The target is a tail assembly chaperone from Streptomyces. The site is a mostly helical surface where hydrophobic side chains lie between polar and charged ones, and the binder is a nanobody that reaches it with all three CDR loops.

Target sequence: MATFSLDDIRSAADAKYGSTDIQIDDKTTVVLRNPLRLSKTERDELGSLQDKLDGDDALDQADVLADAIRLVAKDKKIAEKLIEQIDGDLALLAQVFSTYSKGTQAGEA

Starting nanobody: QLQLVESGGGLVQAGGSMRLSCAASRNTKFQSTGWHRQAPGKQRELVAKIDLERIDYADSVKGRFTISRDNTKNTVYLQMNSLKVEDTAVYYCAALAMLTGEEYWGQGTQVTVSS

In silico complex, binder last:
């Protein structure tokens, strides 16, 4: 029976469930955490944002997607810089999440 | 709860054409939507998918099958041309939710290609 240390397990998880990193300038990178590295509360909140995005109401979809970026980002102050540069461009916001989702699915490919 | 409903399957002669439809029961925003198939005794395989504007096809169907989306109807289509007996399978619609990545599957629709 093989015995693995908790550090060994952490290292394997870091390699498999990595973040999505978006470089926005020479010194600044936004780190979007893998959904499996979020807390249960954070995952529940992400589900609530999905529900808002799916709703029939005339909600601003860009605001919901920006809130999702804030939620999954490792550093919220750095995330605000990305959101400011995107400036509500819905196509760019959608592309961030397409990239994010592909990164979080790496273990399934 | 969100459901994907396939329609359009059935029996077709080899060389023929068929169009499958996949309608979502809600206006869920998806990061990807696509078609998989499973022939008897085989593993389920990806046929075609749409990630925003990027489209990917399995090599076995390139040039014969076309995936498209009608955003106003929340429906994804698979146009299958030049059908072969080897295309016989149950075809499943699948989608991933935009933010959560939650995976949804339809019940499947049988496509049978006779020689």
């Amino acid at each position: 029976m093989a015995t693995f240390s908790l550090d060994d397990i952490r290292s394997a998880a870091d390699a498999k469930y990595g973040s999505t990193d978006i470089q926005i300038d020479d010194k600044t990178t936004v780190v979007l955490r893998n959904p499996l590295r979020l807390s249960k509360t954070e995952r529940d909140e992400l589900g609530s944002l999905q529900d808002k995005l799916d709703g029939d109401d005339a909600l601003d979809q860009a605001d919901v997607l920006a809130d999702a970026i804030r939620l999954v980002a490792k550093d919220k102050k750095i995330a605000e810089k990305l959101i400011e540069q995107i400036d509500g461009d819905l196509a760019l916001l959608a592309q961030v999440f397409s990239t994010y989702s592909k990164g979080t699915q790496a273990g399934e490919a | 709860q969100l459901q994907l409903v396939e329609s359009g399957g059935g029996l077709v002669q080899a060389g023929g054409s068929m169009r499958l439809s996949c309608a979502a029961s809600r206006n869920t925003k998806f990061q990807s939507t696509g078609w998989h198939r499973q022939a008897p005794g085989k593993q389920r395989e990806l046929v075609a998918k749409i990630d925003l504007e990027r489209i990917d096809y399995a090599d076995s169907v390139k040039g014969r099958f076309t995936i498209s989306r009608d955003n106003t109807k929340n429906t994804v289509y698979l146009q299958m041309n030049s059908l072969k007996v080897e295309d016989t399978a149950v075809y499943y619609c699948a989608a991933l939710a935009m933010l959560t990545g939650e995976e949804y599957w339809g019940q499947g629709t049988q496509v049978t290609v006779s020689s």

The structures here are computed rather than measured, so every effect on binding is a prediction. Residues are numbered sequentially along each chain, not by an antibody scheme. Substitutions are always in the binder, and each variant is made from and compared with the incumbent, the best design so far.

Q: In CDR1, T28 hydrogen-bonds to and rests against target D54. Should T28S go into the affinity-maturation round?

A: It is optional; predicted binding is about the same, and the starting design stays the incumbent. Serine keeps a hydroxyl but only grazes D54, which suggests that this contact contributes little in this pose.

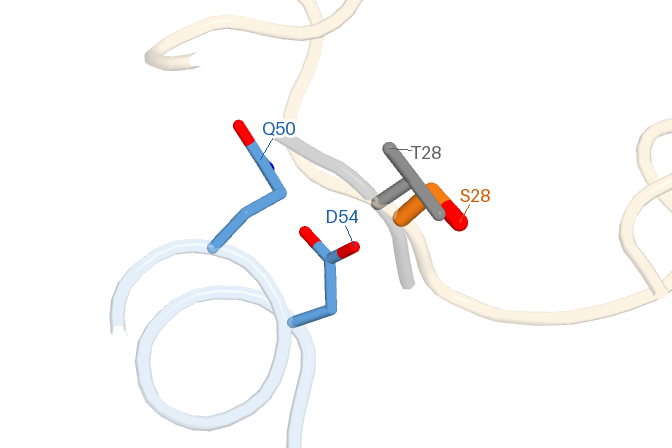
T28S beside target Q50 and D54, with the old side chain gray, the new one orange and target residues blue. These views use one predicted model apiece and draw its polar contacts as dashes; the text goes by what most predictions agree on, which may be fewer bonds.

Q: In CDR3, L99 nestles among target L46, L49, Q50, L53, A68 and F97, and its backbone hydrogen-bonds to Q50. What happens to binding in the L99F variant?

A: It is predicted to go down, so leucine stays. The variant has no reliable pose. Phenylalanine is hydrophobic too, but its larger, flat ring may fit this pocket less well.

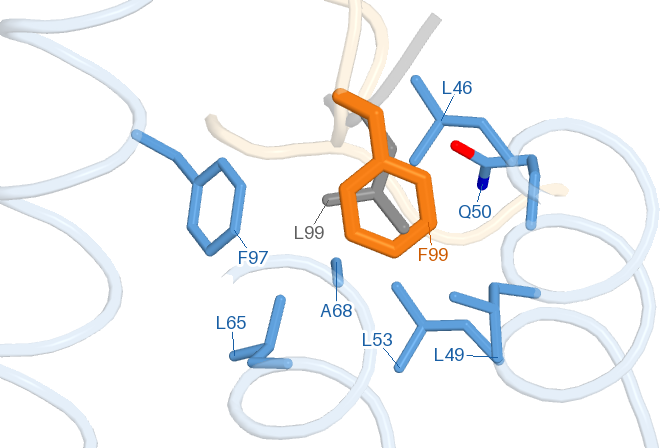
L99F among target L46, L49, Q50, L53, L65, A68 and F97.

Q: L99S puts a small hydroxyl side chain in place of that same pocket leucine. Which bin does it fall into: stronger binder, weaker binder, or no change?

A: A much weaker binder, by prediction, and it is dropped. No dependable pose emerges; serine probably leaves the hydrophobic pocket unfilled.

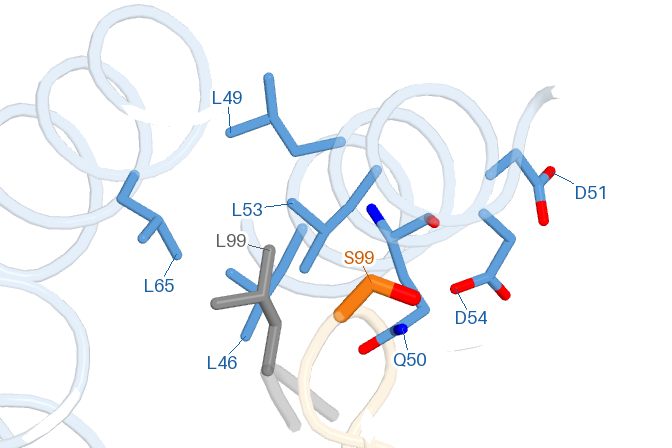
L99S laid onto the earlier pose, near target L46, L49, Q50 and L53.

Q: L99D, which offers a carboxylate to the target leucines around L99, would impair recognition of the target. True?

A: True, modeled recognition is severely impaired, and leucine is retained. The binder cannot be placed with confidence. Burying a charge without a partner is generally costly, which may explain the loss.

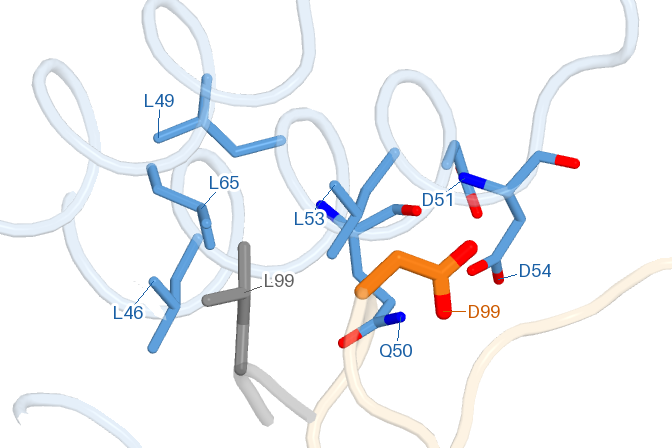
L99D laid onto the earlier pose, near target L46, Q50, L53 and L65.

Q: L99H exchanges the leucine next to target L46 and F97 for an imidazole ring. Does binding survive intact?

A: No, it is predicted to weaken greatly, and the incumbent stands. The pose is uncertain, but bulk alone seems insufficient when the side chain is polar and flat.

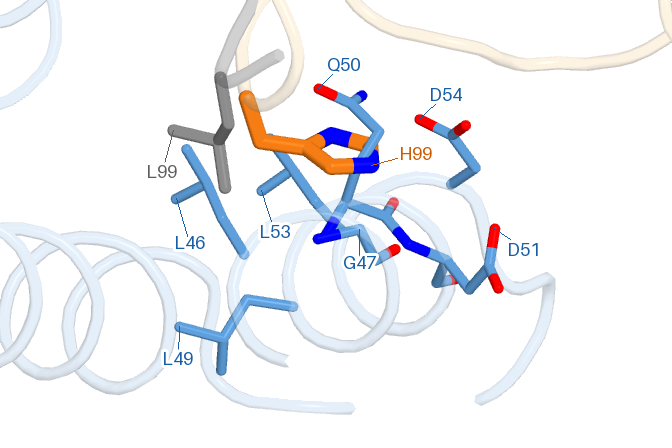
L99H laid onto the earlier pose, near target L46, G47, L49, Q50 and L53.

Q: In CDR2, L52 lies against target A94, Q95 and S98. Does L52T belong in the affinity-maturation round?

A: It is optional; computed binding hardly moves, and L52 stays. Threonine only brushes Q95 and S98, while binder E53 gains hydrogen bonds to both and a salt bridge to target K102. These polar contacts may offset the lost packing.

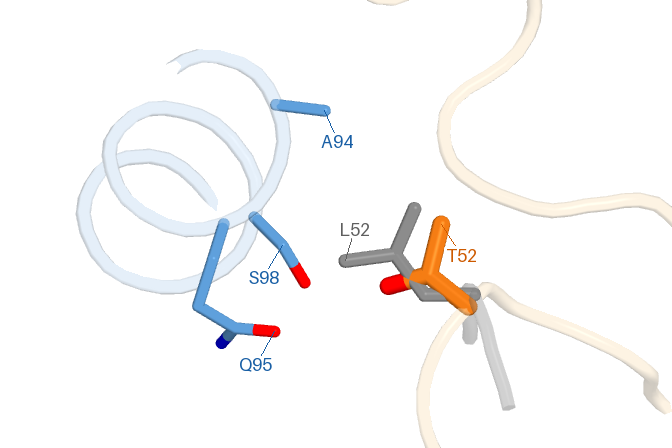
L52T beside target A94, Q95 and S98.

Q: In CDR1, K29 leans on target L53 and makes a backbone hydrogen bond to target D54. What happens to binding with K29L?

A: It is predicted to rise sharply, and this variant becomes the incumbent. The pose shifts, and binder N27 now touches target D54 and hydrogen-bonds to the backbone of L53 and G55. Binder T28 lets go of D54, and binder Q31 loses its hydrogen bond to target S101. L29 itself has no steady target contact, so the gain may come from reseating the loop or removing a charge from beside a hydrophobic surface.

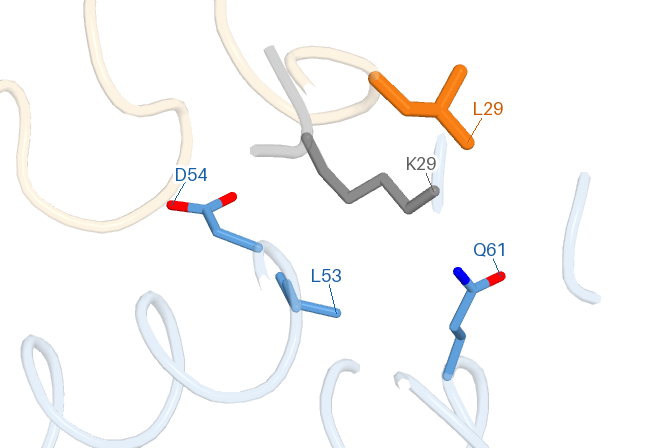
K29L near target L53, D54 and Q61.

Q: Binder F30 contacts target L53 and Q61 and has a backbone hydrogen bond to Q50, while binder D51 in CDR2 grazes target S98. Is F30L with D51S a stronger binder, a weaker binder, or no change?

A: Essentially no change is predicted, and neither is kept. L30 has no steady contact, and S51 just reaches target K102. In a shifted pose, binder T28 takes over from N27 in bonding to target L53 and D54, and binder R26 meets target G55, perhaps an even trade.

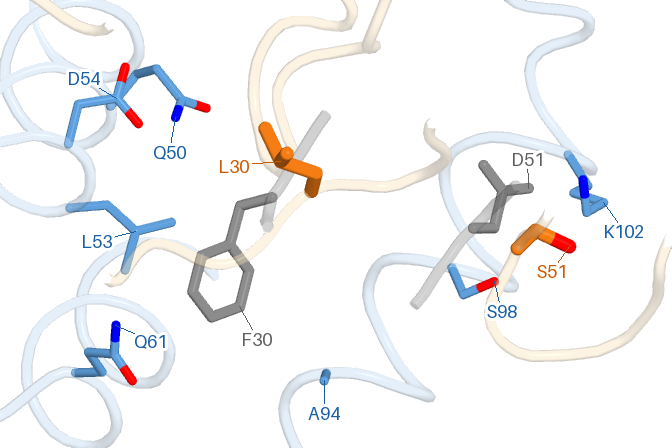
F30L and D51S with target Q50, L53, Q61, S98 and K102.

Q: L99Y, placing tyrosine where leucine sits among target L46, L53 and F97, would impair recognition. True?

A: True, predicted recognition suffers heavily, and the variant is set aside. No trustworthy pose results. Tyrosine may combine the awkward shape of phenylalanine with a hydroxyl that is costly to bury.

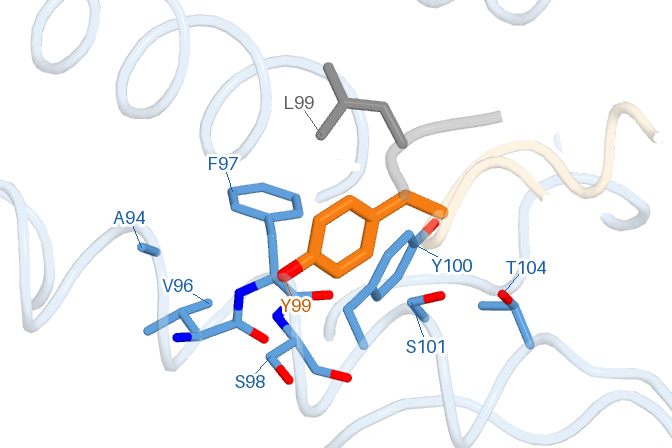
L99Y laid onto the earlier pose, near target A94, F97, S98 and S101.

Q: F30W enlarges the CDR1 ring that touches target L53 and Q61. Does binding survive intact?

A: Yes, it is expected to stay about level, and the incumbent remains. Tryptophan finds no lasting contact. The pose shifts, binder T28 again replaces N27 at target L53 and D54, and framework L2 reaches D54. The loop seems able to compensate for changes at position 30.

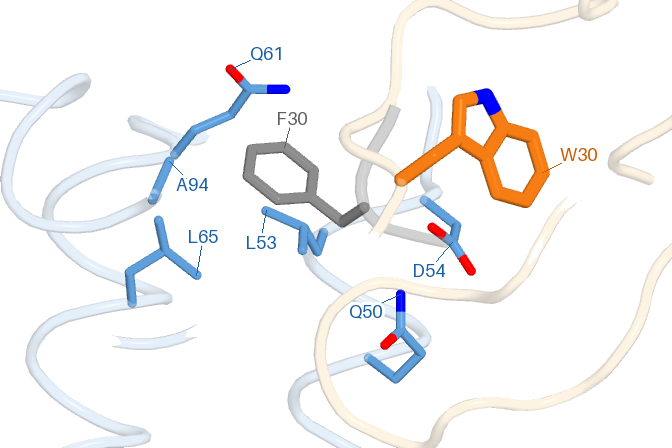
F30W with target Q50, L53, D54, Q61, L65 and A94.

Q: In CDR3, M98 touches target F97, L99 fills the pocket, and both backbones hydrogen-bond to target Q50. Should M98N with L99H go into affinity maturation?

A: No; the pair is predicted to undermine binding badly and gives no reliable pose. L99H alone is very damaging in the starting design and could account for this, leaving the effect of M98N unknown.

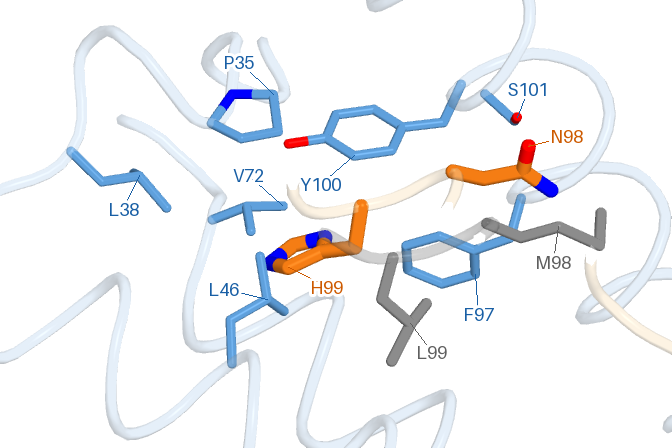
M98N and L99H laid onto the earlier pose, near target L38, L46, V72 and F97.

Q: In the incumbent, which carries K29L, T28 has no steady target contact. What happens to binding with T28S here?

A: It goes up in the prediction, and T28S is carried forward. As the pose shifts, S28 rests on target D54 and hydrogen-bonds to it and to the L53 backbone. Binder N27 leaves those residues for a backbone hydrogen bond to target Q61, while binder L29 meets L53 and binder L2 meets D54. Losing a methyl group may let the loop settle closer. The same substitution is neutral in the starting design, so its value appears to depend on the neighboring leucine.

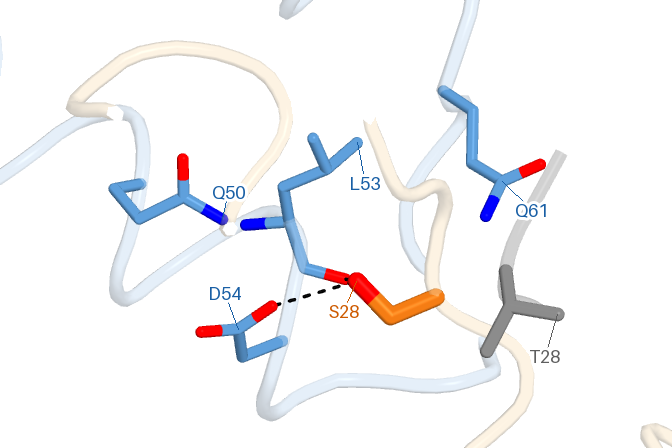
T28S with the old binder laid onto the new pose, near target Q50, L53, D54 and Q61.

Q: In CDR1, R26 lies against target D54 and G55, while CDR3's L99 occupies its pocket. Where does R26K with L99N belong: stronger, weaker, or no change?

A: Far weaker, as computed, and both are discarded. The pose is unresolved. A polar amide in the pocket is the likelier cause, given the other results at position 99, but neither substitution is tested alone.

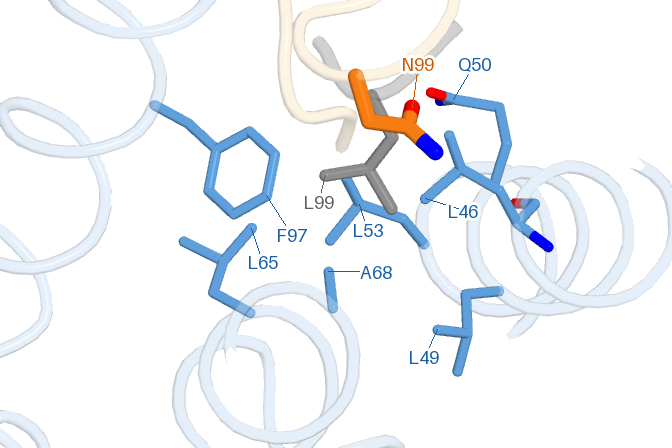
L99N laid onto the earlier pose, among target L46, L49, L53, A68 and F97.

Q: Binder R26 touches target D54 and G55, and binder Q31 touches target S101. R26H with Q31L would impair recognition. True?

A: Not true; recognition is predicted to improve, and the pair joins the incumbent. H26 keeps both contacts, adds target D57 and hydrogen-bonds to the D54 backbone, while L31 still meets S101. Binder M98 gains target A94 and binder Y104 gains D54, although binder D51 loses a salt bridge to target K102. Broader packing may outweigh that loss, but the credit cannot be divided between the substitutions.

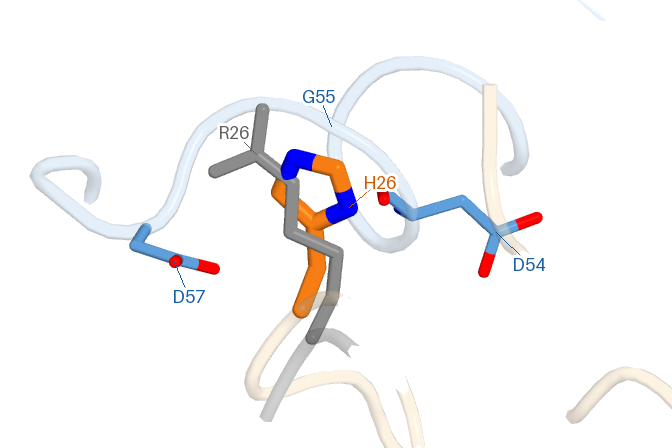
R26H beside target D54, G55 and D57.

Q: L31E puts a charge on the CDR1 residue resting against target S101. Does binding survive intact?

A: No, modeled binding weakens, so L31 stays. Glutamate still touches S101, and binder D51 regains its bridge to target K102. However, binder E53 loses its hydrogen bond to target S98, and binder M98 leaves target A94. The cost of partly burying a carboxylate may add to these losses.

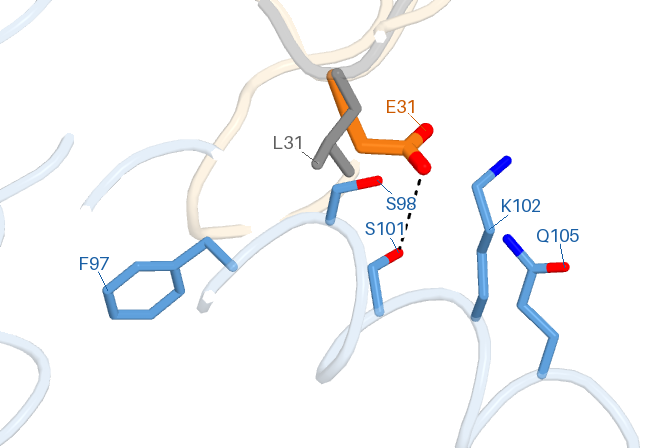
L31E near target F97, S98, S101, K102 and Q105.

Q: Binder H26 engages target D54, G55 and D57, while E53 in CDR2 hydrogen-bonds to target Q95 and S98 and pairs with K102. Should H26R with E53G go into affinity maturation?

A: No; together they are expected to undermine binding. Arginine touches D54 and G55 and bonds to the G55 backbone but misses D57, and glycine makes no steady contact. Binder L31 replaces L52 against target S98, and binder L29 and Y104 lose target L65 and D54, respectively. Removing the polar contacts of E53 plausibly matters, though either substitution could contribute.

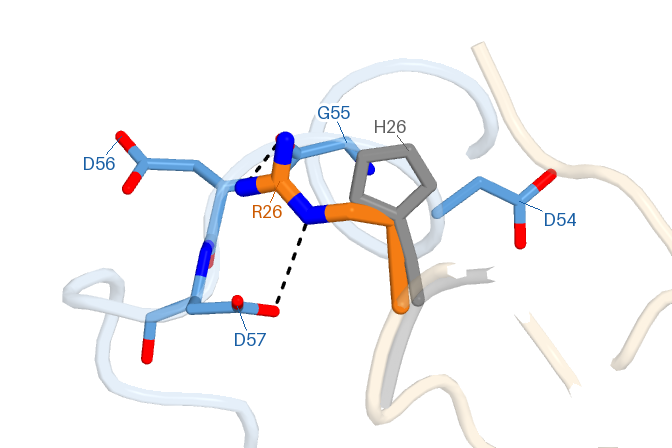
H26R beside target D54, G55, D56 and D57.

Q: E53D shortens the acidic side chain that reaches target Q95, S98 and K102. What happens to binding?

A: It is predicted to stay put, and E53 is retained. Aspartate keeps the Q95 hydrogen bond and the K102 salt bridge, so the missing bond to S98 seems dispensable.

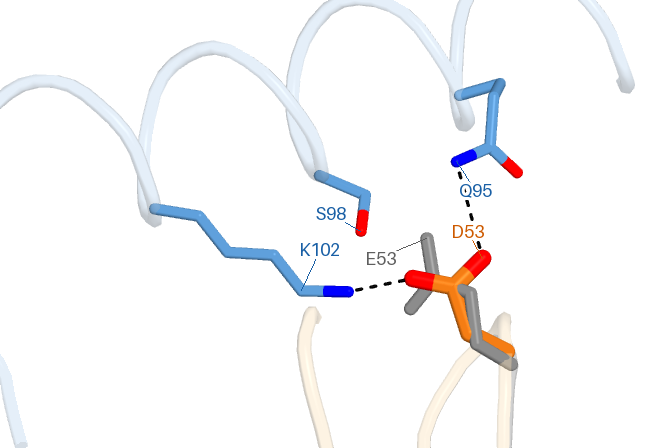
E53D beside target Q95, S98 and K102.

Q: Binder L99 now touches target L65 as well as its original pocket partners. Is L99G stronger, weaker, or no change?

A: Much weaker in the prediction, so the incumbent holds. No convincing pose forms. Glycine presumably empties the pocket and may also loosen CDR3.

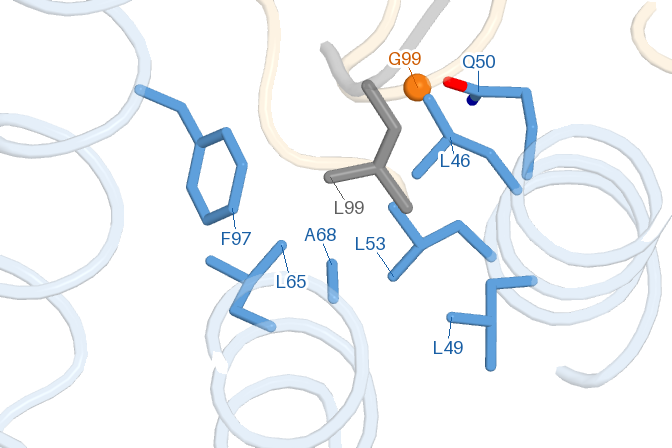
L99G laid onto the earlier pose, among target L46, L49, L53, L65, A68 and F97.

The best design overall carries R26H, T28S, K29L and Q31L. It is predicted to bind far better than the start, and its interface is modeled with confidence.

Final nanobody: QLQLVESGGGLVQAGGSMRLSCAASHNSLFLSTGWHRQAPGKQRELVAKIDLERIDYADSVKGRFTISRDNTKNTVYLQMNSLKVEDTAVYYCAALAMLTGEEYWGQGTQVTVSS

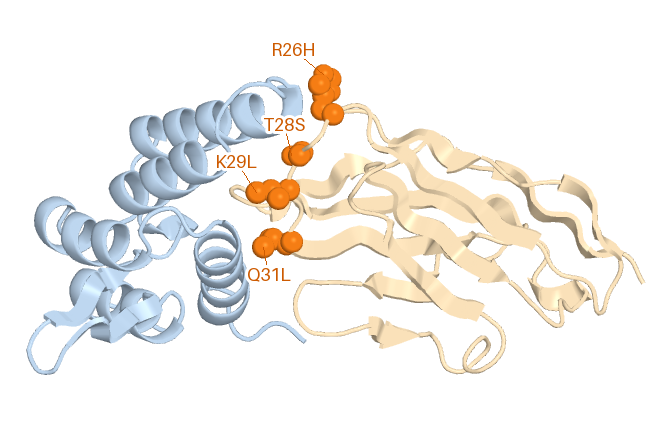
The whole final complex, with the target pale blue, the binder pale orange and side chains that differ from the start as orange spheres.

Above all, the predictions favor leucine at binder position 99, in the pocket formed by target L46, L49, Q50, L53, L65, A68 and F97. Binder M98 extends this hydrophobic contact, and the backbones of L99 and T100 hydrogen-bond to target Q50.

In CDR1, they favor leucine over lysine at 29, where it ends up against target Q61, L65 and L90. With that leucine present, they prefer serine at 28, bonding to target L53 and D54. Histidine at 26, near target D54 and D57, and leucine at 31, on target S101, are favored as a pair. In CDR2, either acidic side chain at 53 serves target Q95 and K102. Binder positions 30, 51 and 52 tolerate the substitutions tried.

The predictions argue against glutamate at 31, against H26R combined with E53G, and against phenylalanine at 99. Most strongly, they disfavor a tiny, polar or charged residue in place of L99.